# A nanobody against a DUF4394 domain-containing protein

The target was a DUF4394 domain-containing protein from Euryarchaeota archaeon SM23-78.

Target sequence: MVVVAIDSSNIPRFLLTDANGVLQTFIPGINIATSGNVAVGVASTNVLAANANRRFAVFVNDSAAIIYLFFGTPAVLNQGIRLNALGGAYEINQTCLYTGQVTAIATAVGSNLTVTEG

Starting nanobody, numbered sequentially along the chain: QVQLQESGGGLVQAGGSLRLSCAASGSTIRNYDAGWYRQAPGKEREFVAAISWEGYTNYADSVKGRFTISRDNAKNTVYLQMNSLKPEDTAVYYCAVSQPGKPSTSYWGQGTQVTVSS

In silico complex, binder last:
């Protein structure tokens, strides 16, 4: 029995394995990303808008204050995803892909959050 | 650009009160978050209190119930009312402002010394 897939043009294609019968799969790479930063305020601050095409996002707390990330709005102190000072980080990726709005709140003014989205 | 000047520091006995002022010049700070931070000799700078541009406030646990942050946008000034002062409140107090939601520069004052004697 042969297992086939159908491509986007409805053409049947054989599945390729290596010499040990391990299926060879490909997940397309990401070749476009946007990087920037956000000054996170002491009340809920918009960080990323909702993006149905999001494939990943990385957030890094580049400040001496604690930052809390929130999926949705509003961000509330001591809730959501805590990013500890000076390198606390979180990644949205394909294993748990949140495509909605991201907000944040910080304990100190001038709290810098770096953001990369692809 | 915003310049900040703190005033109102000094020597006070434990249990006393002081009111710190942070006068801003160069631009209005009505759309800025503002905060007070302090640094004792040999210690890292720590968060004391913050007020958002909309008036939402946050306090460090060590000062809750004793300190009150406020702002007067007409005078372009931020205040810290410090009541029931303790010797451990002795530090240089800094005012800072930042506009949330944008890549930002924080603006900091030069600091004012508060000394609480037992």
């Amino acid at each position: 029995m042969v297992v086939v897939a159908i491509d986007s043009s409805n053409i049947p294609r054989f599945l390729l394995t290596d010499a040990n019968g391990v299926l060879q799969t490909f997940i397309p790479g990401i070749n476009i990303a946007t990087s920037g930063n956000v000054a996170v305020g002491v009340a809920s601050t918009n960080v990323l808008a909702a993006n149905a095409n999001r494939r990943f996002a990385v957030f890094v707390n580049d400040s001496a204050a604690i930052i809390y990330l929130f999926f949705g709005t509003p961000a509330v102190l001591n809730q959501g995803i805590r990013l500890n000072a000076l390198g606390g980080a979180y990644e949205i990726n394909q294993t748990c892909l949140y495509t909605g709005q991201v907000t944040a709140i910080a304990t100190a003014v001038g709290s810098n959050l770096t953001v990369t989205e692809g | 650009q915003v310049q900040l000047q703190e005033s109102g520091g000094g020597l006070v006995q434990a249990g006393g009160s002081l009111r710190l002022s942070c006068a801003a010049s160069g631009s209005t700070i009505r759309n800025y978050d503002a905060g007070w931070y302090r640094q004792a000799p040999g210690k890292e700078r720590e968060f004391v209190a913050a007020i958002s541009w909309e008036g939402y406030t946050n306090y460090a646990d060590s000062v809750k119930g004793r300190f009150t942050i406020s702002r007067d946008n007409a005078k372009n000034t931020v205040y810290l009312q410090m009541n029931s002062l303790k010797p451990e409140d002795t530090a240089v107090y800094y005012c800072a402002v930042s506009q949330p939601g944008k890549p930002s520069t924080s603006y900091w004052g030069q600091g004012t010394q508060v000394t609480v004697s037992s």

All structures and binding effects described here were computed, and none was measured.

## CDR contacts near target A39 and V42

Step 1 made the binder swaps S98->H and K102->Y, which left a weaker predicted binder than the starting design, the initial reference. In CDR3, S98 had rested against target V109, and K102 had formed a backbone-to-backbone hydrogen bond with target A39. The variant had no reliable pose, so the effects of the two aromatic side chains could not be separated.

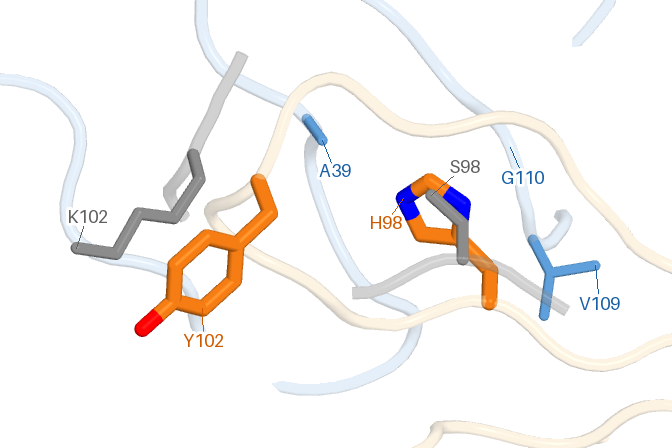
S98->H and K102->Y with target A39, V109 and G110, showing old side chains in gray, new ones in orange and target residues in blue. The close-ups each come from a single predicted structure, whose polar contacts are dashed; the description keeps to bonds found in a majority of the models.

Step 2, Y56->Q with G101->D, gave a predicted loss in affinity. Y56 in CDR2 had lain against target A43, while G101 in CDR3 had bonded backbone to backbone with target A39. No dependable complex emerged. Glutamine lacks the flat packing face of tyrosine, and aspartate restricts a backbone more than glycine does, so either could have contributed.

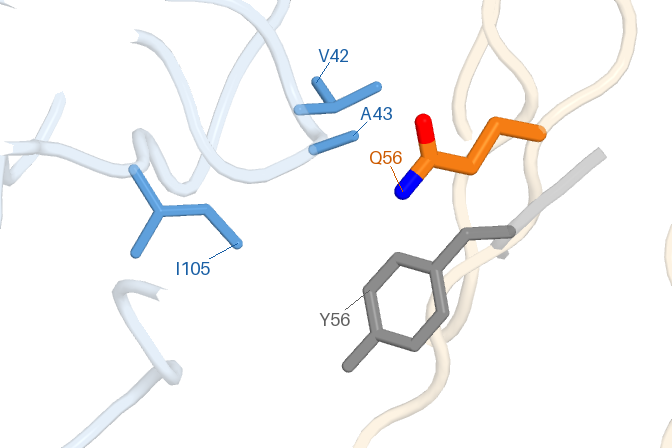
Y56->Q with target V42, A43 and I105.

When step 3 introduced I51->L and P100->T, the computed verdict was impaired binding. I51 in CDR2 had only grazed target V42, and P100 in CDR3 had brushed target A39, G41 and T45. Such light contacts did not explain why the pose became uncertain, though removing proline may have loosened the loop.

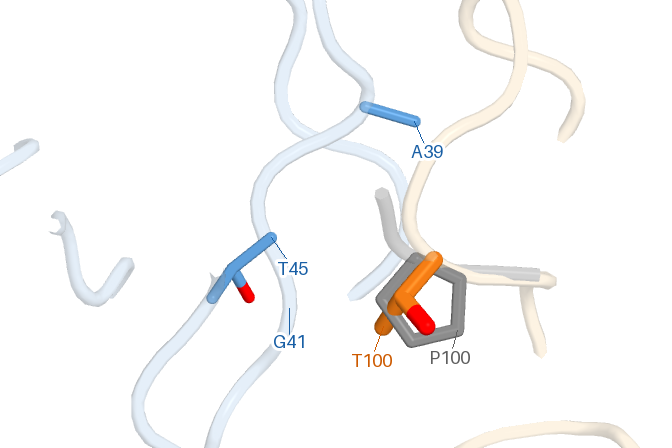
P100->T with target A39, G41 and T45.

In step 4, the affinity of the D33->S, S98->K variant was estimated to be below that of the reference. D33 in CDR1 had hydrogen-bonded to the backbone of target V42 and packed against target V42 and V109. The variant could not be placed with confidence. Serine may have been too short for that bond, and lysine brought a charge near the nonpolar target V109.

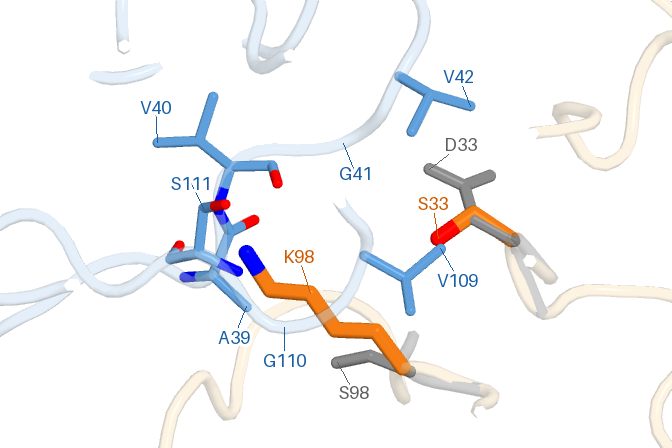
D33->S and S98->K laid onto the earlier design's pose, with target A39, V42 and V109.

Step 5, D33->V with G101->Y, left the binder weaker in the prediction, without a trustworthy pose. Valine could not reproduce the side-chain hydrogen bond from D33 to target V42. Tyrosine also added bulk where glycine had brought the binder's backbone up to target A39.

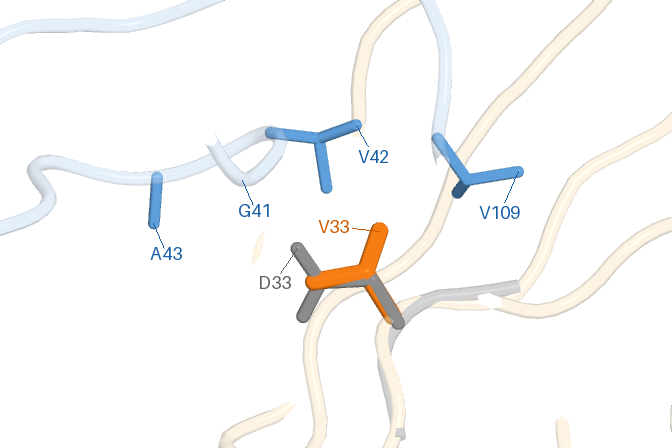
D33->V laid onto the earlier design's pose, with target G41, V42, A43 and V109.

## The loops around target V42 and V109

For step 6, S52->F with S106->L, the calculation returned a loss in affinity. S52 in CDR2 had sat at the edge of target V42 and A43, and S106 in CDR3 had skimmed target V109 and G110. Larger hydrophobic groups can fill such gaps, but no convincing pose showed them doing so.

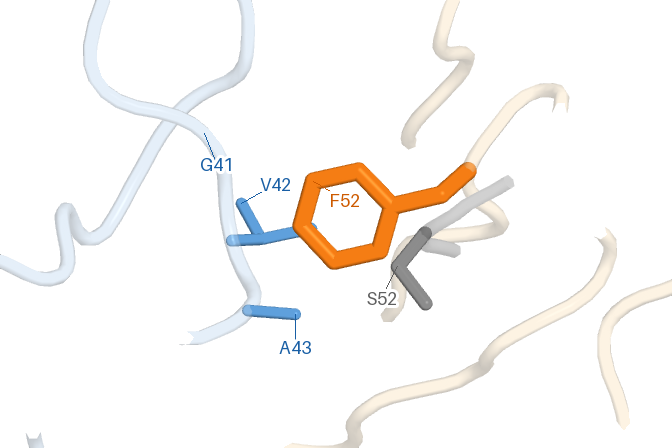
S52->F with target G41, V42 and A43.

With P100->I and S106->F in step 7, binding was predicted to suffer. The original residues had made only faint contact, P100 around target G41 and S106 around target G110, and the variant's placement was unresolved. As in step 3, losing the proline was a possible cause, but it was not tested alone.

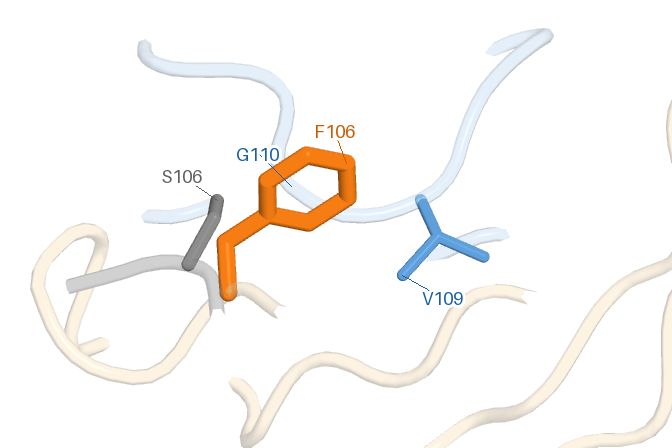
S106->F with target V109 and G110.

Step 8 paired V97->Y with P103->N in CDR3, and the estimated affinity stayed close to that of the reference. Y97 grazed target V109 just as valine had, so the ring added no real packing. N103 gave up the proline's faint contact with target N37, while binder P100 settled against target G41. Neither swap was kept.

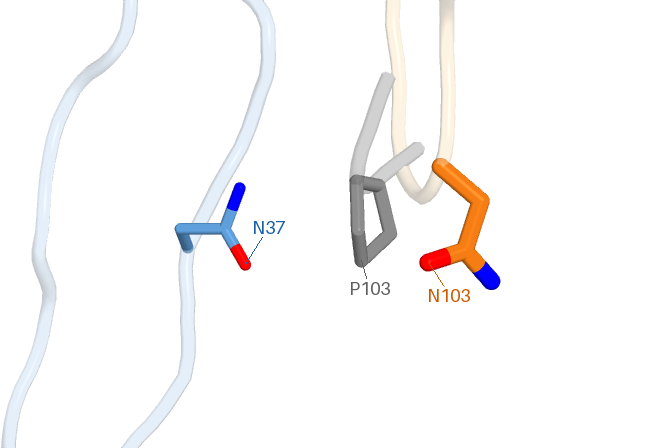
P103->N with target N37.

In step 9, D33->L and Y56->L produced a weaker modelled binder, whose pose was uncertain. Leucine offered neither the aspartate's hydrogen bond to target V42 nor the ring that had covered target A43. Hydrophobic character alone seemed insufficient at one or both positions.

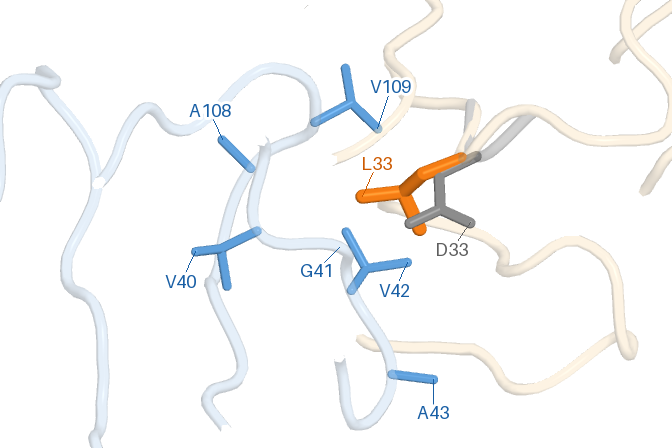
D33->L laid onto the earlier design's pose, with target V42, A43 and V109.

## CDR3 and the target surface from N37 to N112

Step 10, A96->L with Q99->R, brought a large predicted gain in affinity. At the base of CDR3, A96 had hardly reached target V109, whereas the longer leucine packed against it, a natural pairing of aliphatic side chains. R99, like the glutamine, only brushed target A39.

The surrounding contacts shifted too. Framework F47 moved from target T107 to A108, N58 in CDR2 gained a hydrogen bond to the backbone of target T107, and binder P100 packed against target G41. Binder D33 stopped packing against target V42, as did framework Y37 against target A108. Leucine was the likelier contributor, though it was not isolated. Both swaps were carried forward in the new reference.

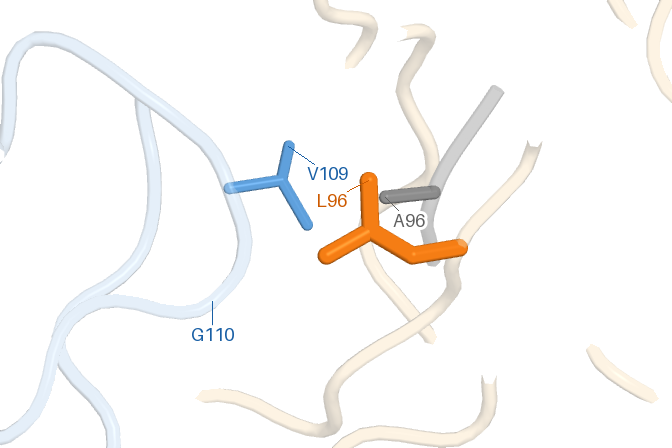
A96->L with target V109 and G110.

Once S98->G and S104->N were introduced in step 11, the computed verdict was severe impairment. In the reference, S98 touched the target only lightly, but S104 in CDR3 was closely engaged. Its backbone bonded to target N37, its hydroxyl bonded to target N112 and the backbone of target V38 and A39, and it packed against target A39 and N112. The variant lacked a credible pose, perhaps because asparagine was too large for this snug polar site.

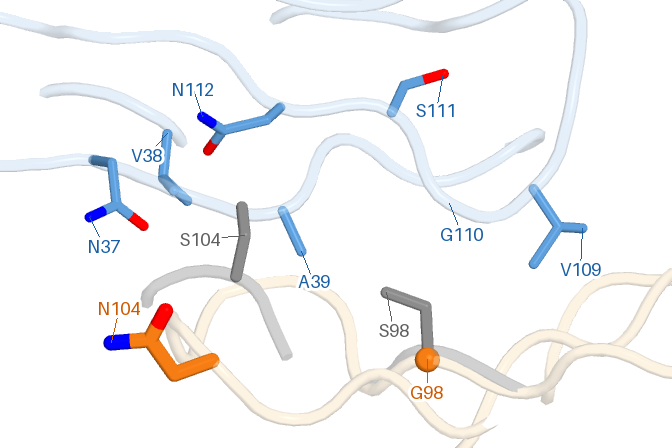
S104->N and S98->G laid onto the earlier design's pose, with target N37, V38, A39, V109 and N112.

The step 12 variant, S52->N with S104->T, had an estimated affinity far below that of the reference. N52 stayed at the fringe of target V42 and A43. T104 retained the serine's contacts with target V38, A39 and N112 but lost the bond to target N37, and binder Y56 came away from target A43. The extra methyl may have disturbed the fit, although N52 could also have displaced the nearby tyrosine.

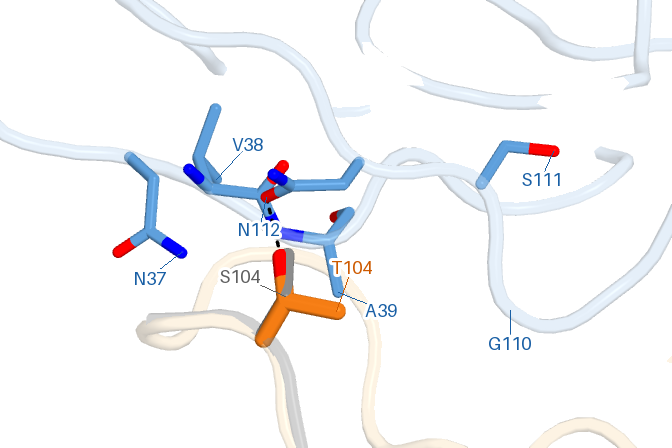
S104->T with target N37, V38, A39 and N112.

Step 13 combined S98->G and S106->L, leaving a far weaker predicted binder. G98 grazed only target V109, losing the serine's light touch on target A39 and G110. L106 packed against target G110, which the serine had merely skimmed, and binder D33 and S52 gained packing on target V42.

However, binder K102 lost its backbone bond with target A39, and binder S104 lost its bonds to the backbone of target V38 and A39. The added packing apparently could not make up for this loosening of CDR3.

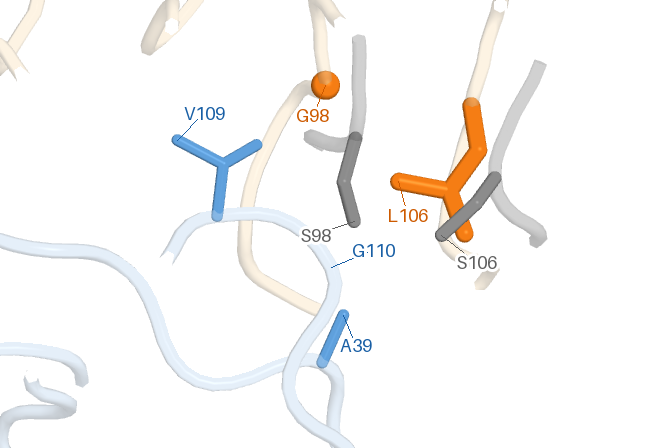
S98->G and S106->L with target A39, V109 and G110.

In step 14, D33->L with L96->S gave a large computed loss in affinity. Both original residues had packed against target V109, and D33 had also bonded to the backbone of target V42. No firm pose was found. The pair plausibly hurt by removing a polar anchor and shrinking the hydrophobic cover over target V109.

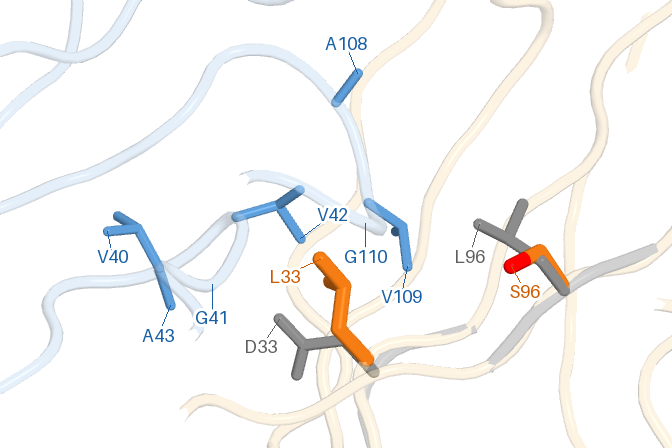
D33->L and L96->S laid onto the earlier design's pose, with target V42, A108, V109 and G110.

With A50->I and S98->D in step 15, binding was predicted to be badly impaired. A50 in CDR2 had fitted against target V42, and S98 had lain near target A39, V109 and G110. The variant's position was indeterminate. Isoleucine may have crowded the valine, while aspartate had no positive partner among those target residues.

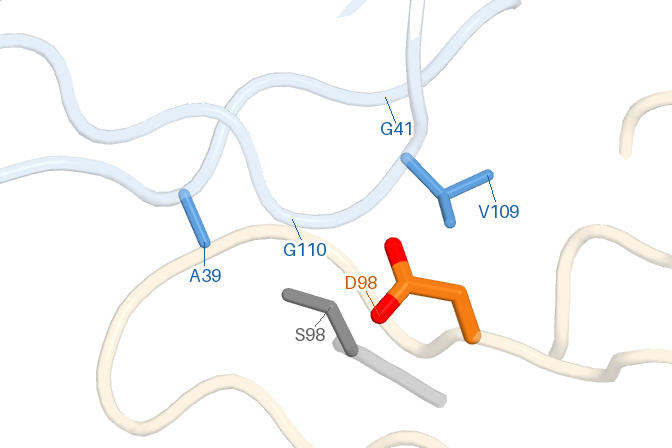
S98->D with target A39, G41, V109 and G110.

Step 16 made K102->Y and S106->N, and the estimated affinity rose above that of the reference. Y102 kept the lysine's backbone bond with target A39, an interaction that needs no particular side chain. Where S106 had skimmed target G110, N106 packed against it and hydrogen-bonded to its backbone. Binder A50 gained packing on target V109 as binder D33 lost it.

The amide's extra reach offered the clearest explanation, though the swaps were not separated. Tyrosine's tolerance here also cast suspicion on S98->H in step 1, albeit in a different background. Both swaps were kept.

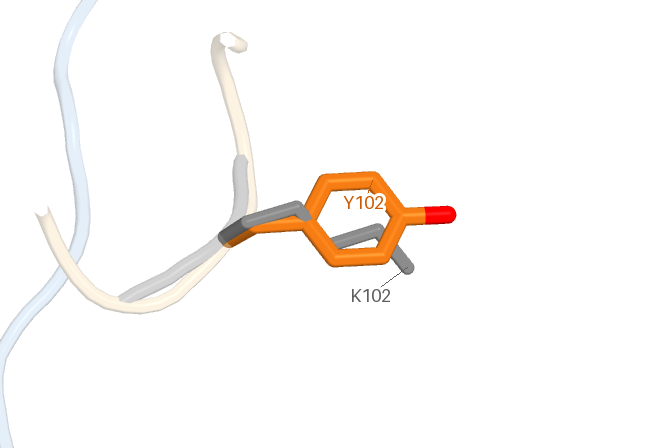
K102->Y, with no target residue close enough to be drawn.

## The complex and the target's preferences

The best design came from step 16 and carried A96->L, Q99->R, K102->Y and S106->N. It was predicted to bind far better than the starting nanobody, with a confidently modelled interface.

Final sequence: QVQLQESGGGLVQAGGSLRLSCAASGSTIRNYDAGWYRQAPGKEREFVAAISWEGYTNYADSVKGRFTISRDNAKNTVYLQMNSLKPEDTAVYYCLVSRPGYPSTNYWGQGTQVTVSS

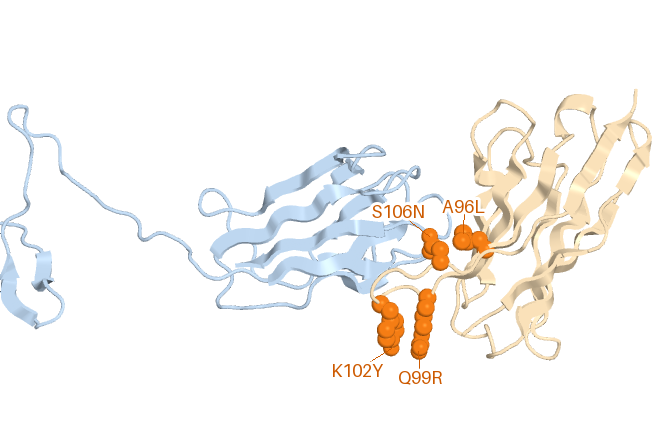
The whole final complex, with the target in pale blue, the binder in pale orange and side chains that differ from the start as orange spheres.

The predictions favored hydrogen bonds to the target's exposed backbone. In CDR3, G101 and Y102 paired with target A39, a small hydroxyl at 104 fitted among target V38, A39 and N112, and an amide at 106 reached target G110. Binder D33, Y37 and N58 bonded to the backbone of target V42, V109 and T107, respectively.

They also favored nonpolar packing of the right size: leucine at binder position 96 against target V109, alanine at 50 against target V42 and V109, and proline at 100 against target G41 and T45. The rings of binder F47 and Y56 covered target A108 and A43.

The predictions argued against replacing binder D33, Y56, S98, P100 or G101, enlarging A50, S52 or S104, and putting a bulky hydrophobic group at 106. Because every swap came paired, these cautions were inferences. Above all, extra packing was not favored when it came at the cost of CDR3's hydrogen bonds to target V38 and A39.